# Side-chain replacements in a minibinder against MetN 2

The starting design is a 65-residue minibinder with three helices and one strand, modelled against the bacterial methionine import ATP-binding protein MetN 2. All structures and effects on binding described here come from computation, not from experiment.

Target sequence: MIFQHFNLMHTRTVAQNVAFSLKAAGWERSKIAPRVAEILTLVGLADKADRFPVQLSGGQKQRVGIARAIANHPDVLLCDEPTSALDLETSATILALLRQINAQLGITIVLITHEMNVIKSICDRVAVMSGGKVVESGEVFDVFAHPQHAFTQQLVSHTLNLTLPERLREHLPGQLLKILFIGDSAEQPVLSEVAIKFGVAVNILHGKIEYIGERALAF

Starting design: DSEAERRAHVEAILEYMRERRYVQEEAALRAFLEEALREPDPIIFEHAAPLGSPGKRRLMRLYGR

Folding the sequences together gives this model.
């Protein structure tokens, strides 16, 4: 089943919007109300069932749209820019809901968005597109750790904030290294051990530890 | 049977992206979706913007940094 961004019936309550997809699928009338209640509880809107869309926040409206899309047990949920109209905090809650739906209901989720920050925490696979063409694809961890295409490298670098201020680059007397630690080595004191063992001075100008799923990246 | 359902999902996603003008060359995207949908319950991300979108800010974010 394919989900579209915000398309609620403004003359219908939250419960009626969700019930619409069940009625269209031919559900028996006696089974619709219990299913709507179950789905609204899942998306955190059980207490809003009798409200109208005008009474909801943008994030609450999005949750109703998601509820309507999943009510009939789809195999696939397609989300077109699900967070583009939302602030950062609200966007995080919608993405957490999508992760919960994937984990608890076993629904495959396809996200279409231009925001790379989203995918590093919840997505398994990514296709990076430019000009309507796939330029790079694969597992999210691999694409973030080893970006191959120049466009992908720029997106990953920008998303992870890996650039140094020009002032610092102009004043550095030694060599500048960017070291990537993957997996177990990201959790080890490698720089300290090298400095002690070989007697070198190492200045850490910038460092970041990121988790993609359960796996760590250190820069 | 489930193979036919998977292919139907791939075609529906491609038709949606075509109607929204998100994709111009479909072969690589089709291959990606066919492989990704073989796995049980993946979360898949497609980094795209509409071709010819009037939102310059969004386009600059994807293509011009």
């Amino acid at each position: 089943m394919i989900f579209q961004h915000f398309n609620l019936m403004h003359t219908r309550t939250v419960a009626q919007n969700v019930a619409f997809s069940l009625k269209a699928a031919g559900w028996e009338r006696s089974k619709i109300a219990p299913r709507v209640a179950e789905i609204l509880t899942l998306v955190g809107l059980a207490d809003k069932a009798d409200r109208f869309p005008v009474q909801l926040s943008g994030g609450q409206k999005q949750r109703v749209g998601i509820a309507r899309a999943i009510a009939n047990h789809p195999d696939v949920l397609l989300c077109d820019e699900p967070t583009s109209a939302l602030d950062l905090e609200t966007s995080a809650t919608i993405l957490a809901l999508l992760r919960q739906i994937n984990a608890q209901l076993g629904i495959t989720i396809v996200l279409i968005t231009h925001e790379m920050n989203v995918i590093k925490s919840i997505c398994d696979r990514v296709a990076v597109m430019s000009g309507g063409k796939v330029v790079e694809s694969g597992e999210v961890f691999d694409v973030f750790a080893h970006p191959q295409h120049a466009f992908t490298q720029q997106l990953v670098s920008h998303t992870l904030n890996l650039t140094l201020p020009e002032r610092l680059r102009e004043h550095l007397p030694g060599q500048l290294l960017k070291i990537l630690f993957i997996g177990d080595s990201a959790e080890q004191p490698v720089l300290s051990e090298v400095a002690i063992k070989f007697g070198v001075a190492v200045n850490i100008l910038h460092g970041k530890i990121e988790y993609i799923g359960e796996r760590a990246l250190a820069f | 049977d489930s193979e036919a359902e998977r292919r139907a999902h791939v075609e529906a996603i491609l038709e949606y992206m075509r109607e929204r003008r998100y994709v111009q060359e479909e072969a690589a995207l089709r291959a990606f979706l066919e492989e990704a949908l073989r796995e049980p319950d993946p979360i898949i991300f497609e980094h795209a913007a509409p071709l010819g979108s009037p939102g310059k800010r969004r386009l600059m974010r994807l293509y011009g940094r």

The binder's strand, Ile43 to His47, lies between two target strands, forming backbone hydrogen bonds with Ile109 and Leu111 on one side and Arg125, Ala127 and Met129 on the other. Binder Tyr16, Arg20 and Tyr22 converge on target Asp80, while the second helix rests against target Val134 and Ser137. Each candidate is compared with its parent, the best design up to that point.

## The central strand and third helix

Candidate 1 carries F45G. Binder Phe45, midway along the strand, contacts target Thr113, Ile119, Cys123 and Val126 and pairs with the backbone of Arg125 and Ala127. Predicted binding is about the same, and the parent is kept. Glycine holds no stable contact and the binder adopts a different pose, so the comparison says little about the ring's own contribution.

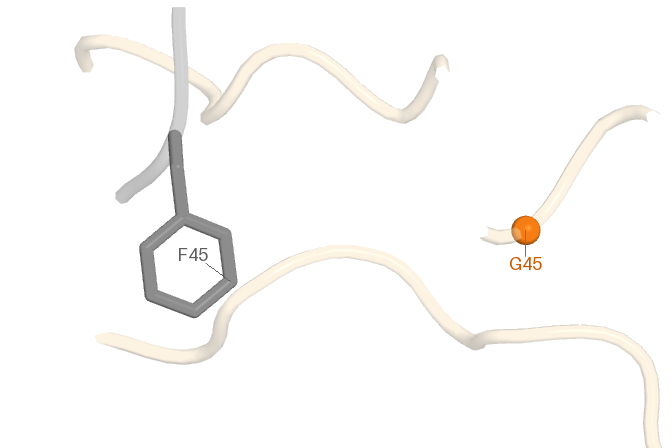
F45G, with the old binder overlaid on the new pose and no target residue near enough to draw; close-ups show old side chains in gray, new ones in orange and target residues in blue. Each close-up shows one of several predicted models, with close polar atoms joined by dashes; the description keeps to bonds found in a majority of the models.

Candidate 2, F45G/Y63F, combines that replacement with one at binder Tyr63, a third-helix residue without a persistent contact. Again the prediction is level, and neither is retained. In a shifted pose, Gly45 is disengaged, while Phe63 meets target Thr113, His114, Phe151 and Leu155 and bonds to the backbone of Ala127 and Met129. These contacts may offset those lost from the strand.

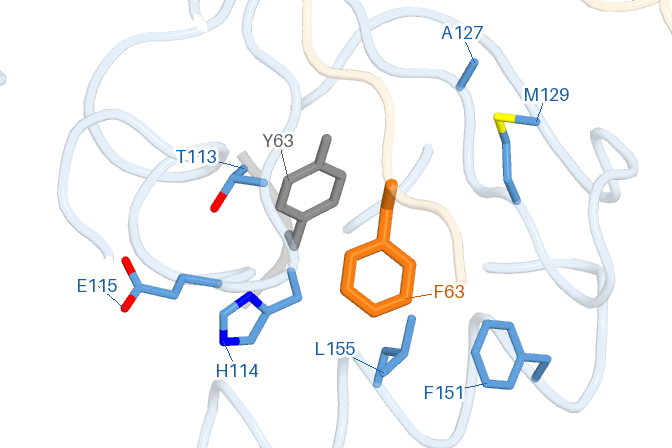
Y63F near target Thr113, His114, Phe151 and Leu155, with the old binder overlaid on the new pose.

Candidate 3 makes L62V in the third helix, where binder Leu62 only grazes target Phe151. The result is a large predicted gain, and this design becomes the parent. The pose shifts, placing Val62 against target Ala69 and Pro74. Binder Met60 reaches target Ile66 and Leu77, and binder Arg61 pairs with the backbone of target Leu78. The benefit probably reflects this resettling of the whole segment more than the valine's contacts alone.

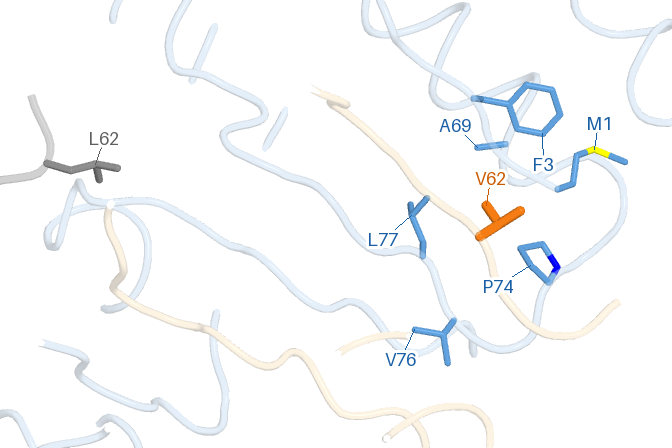
L62V near target Ala69, Pro74 and Leu77, with the old binder overlaid on the new pose.

Candidate 4 is D41N/E46I. Binder Asp41, just before the strand, touches target Asn102 and Gly106, while binder Glu46 offers only backbone bonds to target Leu111 and Thr113. It is expected to be a stronger binder, and both replacements are carried forward. Asn41 keeps the same partners, whereas Ile46 adds nonpolar contact with target Val110, Ile112 and Met129. That hydrophobic patch plausibly suits isoleucine better than a carboxylate, although neither replacement is tested alone.

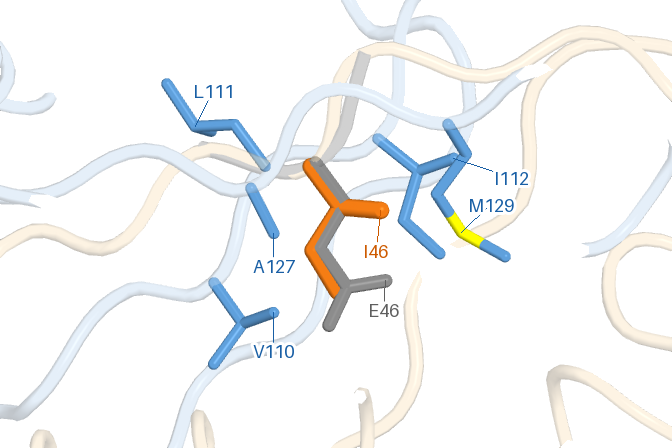
E46I beside target Val110, Ile112 and Met129.

## The second helix and its flanks

In candidate 5, E25D/L29Y, the binder residues replaced are Glu25, a loop residue salt-bridged to target Lys133, and Leu29, which lies on target Met129 and Val134 from the second helix. A large predicted loss follows. Asp25 still touches the lysine but lacks the salt bridge, and Tyr29 has the same partners as leucine. The shorter acid may not reach, or the bulky ring may fit poorly; the two effects cannot be separated.

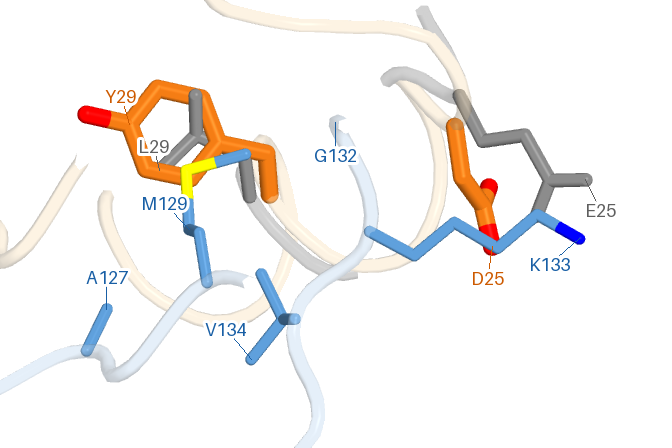
E25D/L29Y with target Met129, Gly132, Lys133 and Val134.

Candidate 6 carries F32V/R61E. Binder Phe32 spans target Arg125, Val126, Ala127 and Ser137, and binder Arg61 has its backbone bond to target Leu78. This design is expected to be a weaker binder and is set aside. Val32 reaches only target Ser137, Glu61 disengages, and binder Arg58 leaves target Glu81 and Pro82. Reduced coverage by the second helix and a loosened third helix could both contribute.

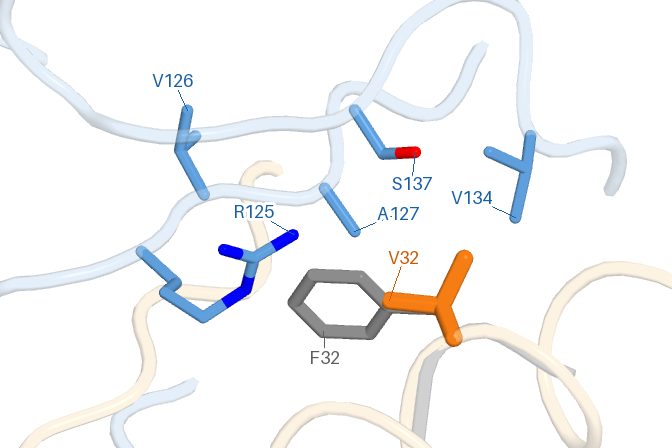
F32V facing target Arg125, Val126, Ala127 and Ser137.

## Side chains along the strand

Candidate 7, F32L/F45Y, alters the same Phe32 together with binder Phe45, which now sits among target Leu111, Thr113, Ile119, Cys123 and Val126. Little change in binding is predicted, so the parent stands. Leu32 retains target Ala127 and Ser137, and Tyr45 gains a hydrogen bond to the backbone of target Met116. Leucine may be an adequate substitute, or a small loss and gain may cancel.

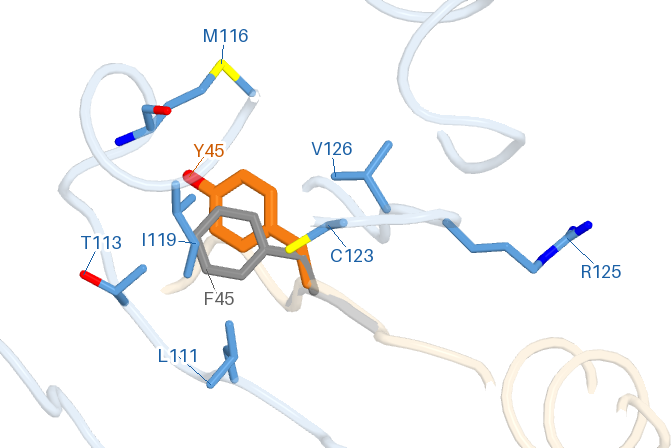
F45Y among target Thr113, Met116, Ile119 and Val126.

Candidate 8 introduces I43N/V62T. Binder Ile43 nestles among target Asn102, Ile109, Ile122 and Cys123, and binder Val62 touches target Ala69 and Pro74. The outcome is a predicted loss. Both new residues keep those neighbors, and Asn43 even adds hydrogen bonds to target Asn102 and Ile122. The likely cost is removing water from polar groups at largely nonpolar sites, which extra hydrogen bonds need not repay.

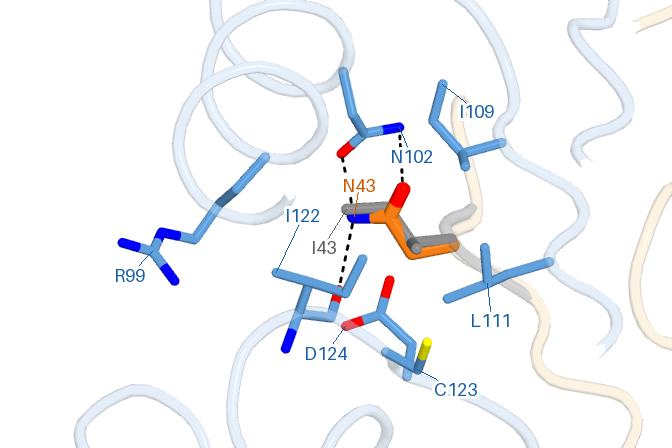
I43N among target Asn102, Ile109, Ile122 and Cys123.

Candidate 9, Y22R/F45Y, revisits the Phe45 site and changes binder Tyr22, a loop residue that hydrogen-bonds to target Asp80 and leans on Ile112. Predicted binding matches that of the parent, which is retained. Arg22 forms a salt bridge with target Asp80 but gives up Ile112, perhaps an even trade. Tyr45 keeps most of the phenylalanine's contacts, this time without bonding to target Met116.

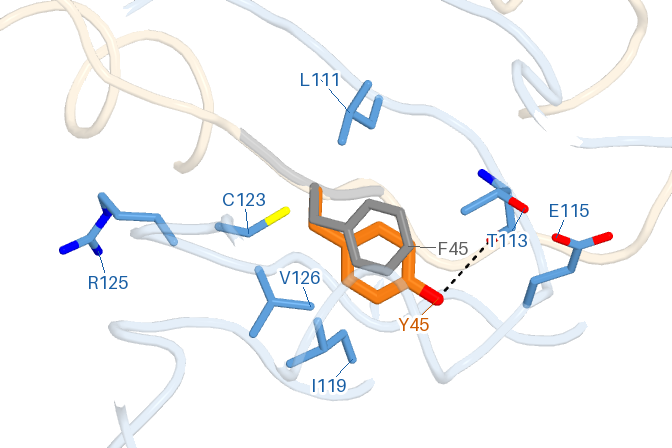
F45Y with target Thr113, Ile119, Cys123 and Val126.

Candidate 10, F45G/R65Q, removes the ring from that site and replaces the binder's terminal Arg65, whose backbone bonds to target Asn72. The pair gives a predicted gain and defines the next parent. Gly45 now preserves the backbone bonds to target Arg125 and Ala127, unlike in candidates 1 and 2, and Gln65 rests against target Asn72. The ring thus appears dispensable, but the contacts do not explain the improvement, and neither replacement can take sole credit.

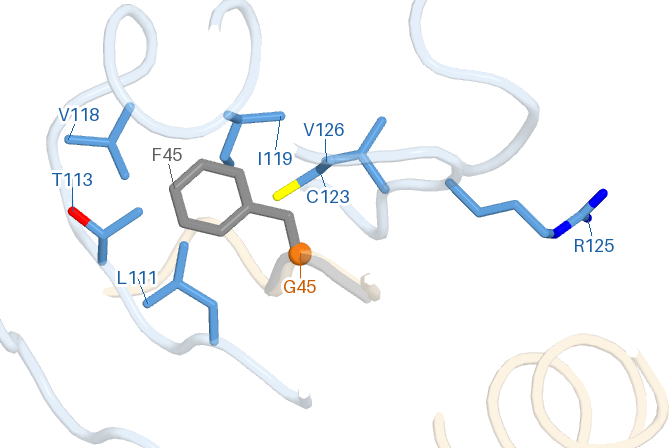
F45G with target Leu111, Thr113, Ile119 and Val126.

## The third helix and the strand's entry

Candidate 11 is P42A/L59M. Binder Pro42 touches target Thr108 and pairs with Ile109, while binder Leu59 bonds to the backbone of target Asp80. No appreciable change is predicted, and neither replacement is kept. Both backbone pairings survive; Ala42 exchanges target Thr108 for a bond to Asn102, and Met59 reaches target Gln4. The main chain may matter most at these positions.

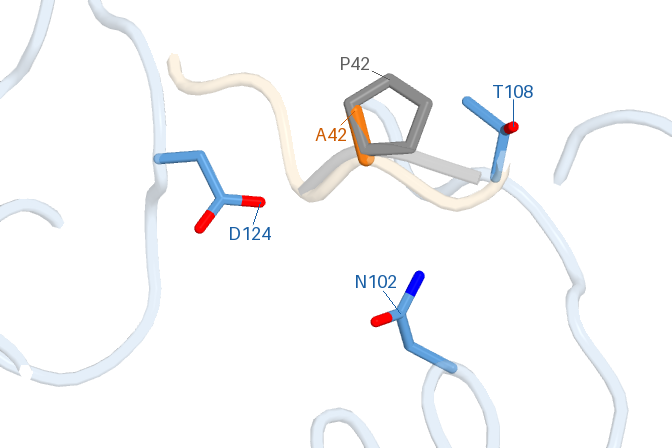
P42A near target Asn102, Thr108 and Asp124.

Candidate 12 places G55E/K56Y/V62L in the third helix. Binder Gly55 and Lys56 have no lasting contacts, whereas Val62 touches target Gln4, Ala69 and Pro74. A stronger binder is expected, and all three replacements enter the parent. Glu55 meets target His114, Tyr56 hydrogen-bonds to the backbone of target Gly131, and Leu62 leaves the interface. Binder Met60 and Tyr63 now engage target Phe151, with Tyr63 also reaching target Gln154. The helix seems to find another resting place, suggesting that valine's earlier advantage depends on its surroundings.

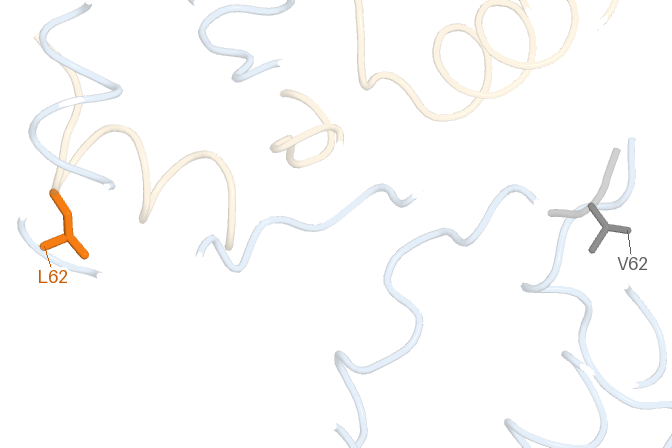
V62L, with the old binder overlaid on the new pose and no target residue close enough to show.

Candidate 13 carries V23Y/I43E/I44L. Binder Val23 contacts target Met129, Ile43 occupies its site beside target Ile109 and Ile122, and Ile44 touches target Val110. The computed result is essentially unchanged, leaving the parent in place. Tyr23 only brushes the target, and Leu44 reproduces the isoleucine's contacts. Glu43 keeps its backbone bonds but brings a negative charge close to target Asp124. The contacts do not show why this is tolerated, but position 43 evidently need not always be nonpolar.

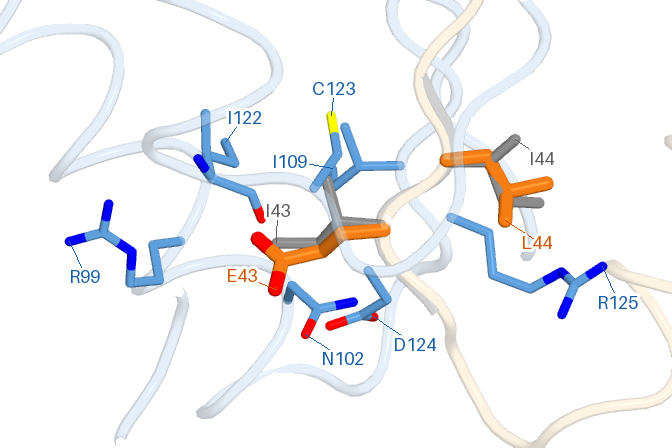
I43E/I44L with target Asn102, Ile109, Ile122 and Asp124.

## The helical faces and the strand's exit

In candidate 14, M17L/A28M/P40S, binder Met17 touches target Ile112, binder Ala28 touches target Val134, and the binder's loop residue Pro40 has no regular partner. The prediction is neutral, and the parent remains. Leu17 and Met28 keep the same neighbors and Ser40 stays free, so the changes in shape and bulk apparently add little.

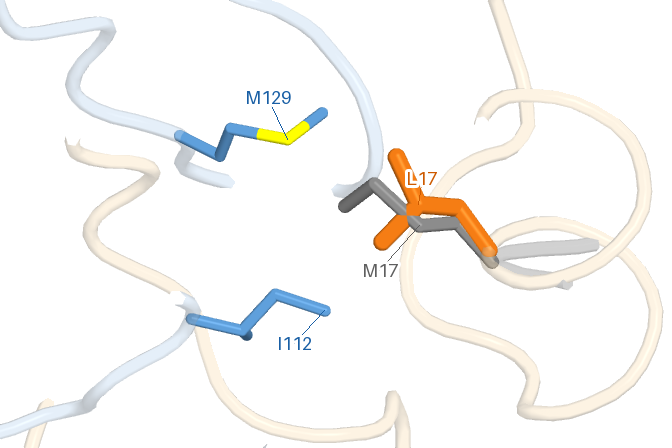
M17L beside target Ile112 and Met129.

Candidate 15, A28I/E39Y/H47L, varies Ala28 again. Binder Glu39 forms a salt bridge with target Arg125, and binder His47 contacts target His114, Met116 and Leu155 while bonding to the His114 backbone. Neither gain nor loss is predicted, and nothing is carried forward. Ile28 stays on target Val134, and Tyr39 hydrogen-bonds to target Arg125. Leu47 loses the bond to target His114 but adds contact with Glu115 and Val128, which may compensate.

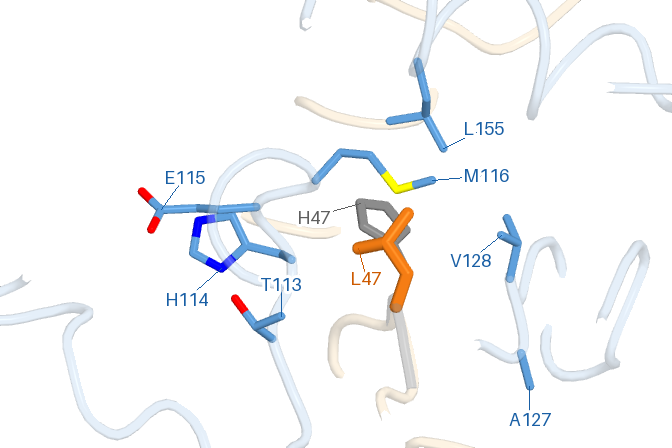
H47L among target His114, Glu115, Met116, Val128 and Leu155.

Candidate 16 is A12M/E55T. Binder Ala12, in the first helix, lies at the fringe of target Met1 and Phe3, and binder Glu55 rests on target His114. Binding is expected to be similar, so the parent is unchanged. Met12 merely skims target Ile2, and Thr55 maintains the histidine contact, which therefore seems not to require a negative charge.

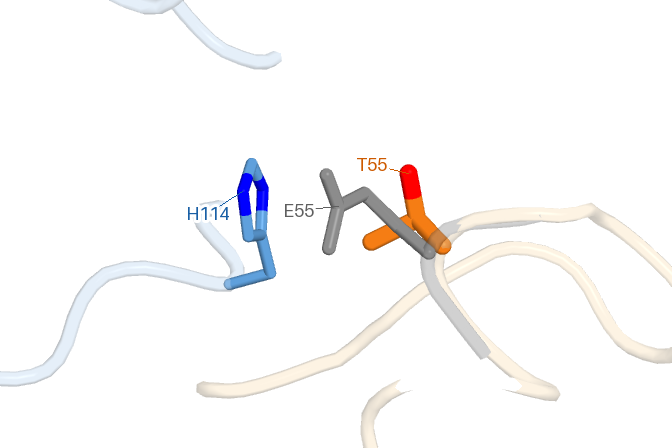
E55T next to target His114.

Candidate 17, H47N/M60R, replaces binder His47, in its site by target His114, Met116 and Leu155, and binder Met60, which lies against target Phe151. It is expected to be a weaker binder. Asn47 preserves strand pairing and bonds to the backbone of target Thr113 and His114, but no longer nestles against His114 or Leu155. Arg60 disengages, and binder Tyr56 loses its bond to target Gly131. Reduced nonpolar contact at either replaced position is a plausible cause.

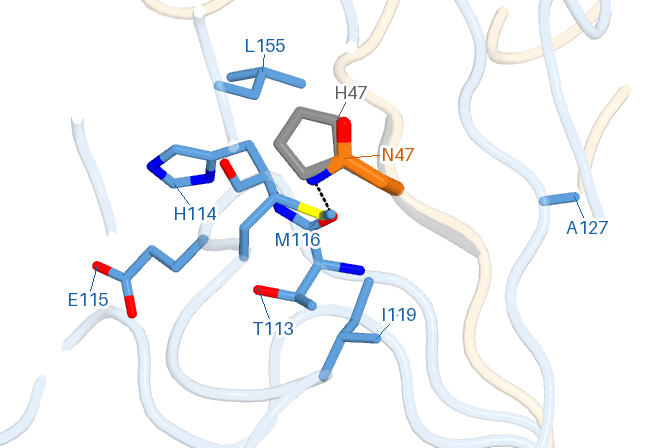
H47N with target Thr113, His114, Met116, Ile119 and Leu155.

## The interface as a whole

The best design is candidate 12, which differs from the start by D41N/F45G/E46I/G55E/K56Y/R65Q and is expected to be a much stronger binder. Position 62 has returned to leucine.

Final design: DSEAERRAHVEAILEYMRERRYVQEEAALRAFLEEALREPNPIIGIHAAPLGSPEYRRLMRLYGQ

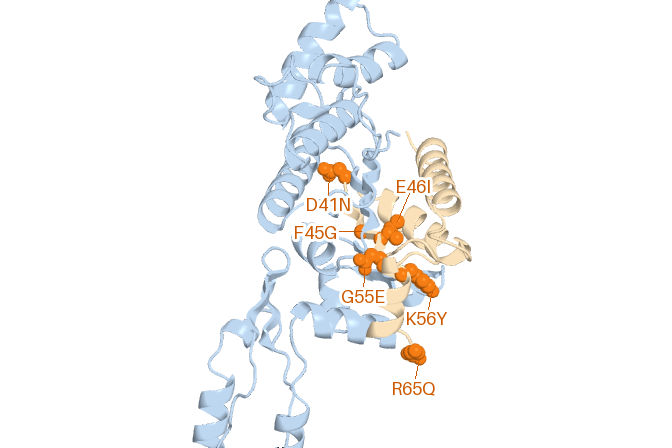
The final complex, with the target in pale blue, the binder in pale orange and side chains that differ from the start as orange spheres.

The predictions favor a binder whose residues 42 to 48 pair by backbone with the target segments on both sides. Isoleucine at binder position 46 suits the nonpolar surface of target Ile112 and Met129, position 45 needs no side chain, and position 47 accepts histidine or leucine. Around the strand, the favored binder has tyrosine or arginine at 22 facing target Asp80, glutamate at 25 beside target Lys133, leucine at 29, phenylalanine or leucine at 32, and isoleucine at 43. Its third helix sets Met60 and Tyr63 against target Phe151, with Tyr56 bonded to target Gly131.

The predictions disfavor E25D/L29Y most strongly, and also F32V/R61E, I43N/V62T and H47N/M60R. Each is assessed only as a pair, but together they argue against shortening a charged contact, crowding the second helix, or giving up nonpolar contact for additional hydrogen bonds.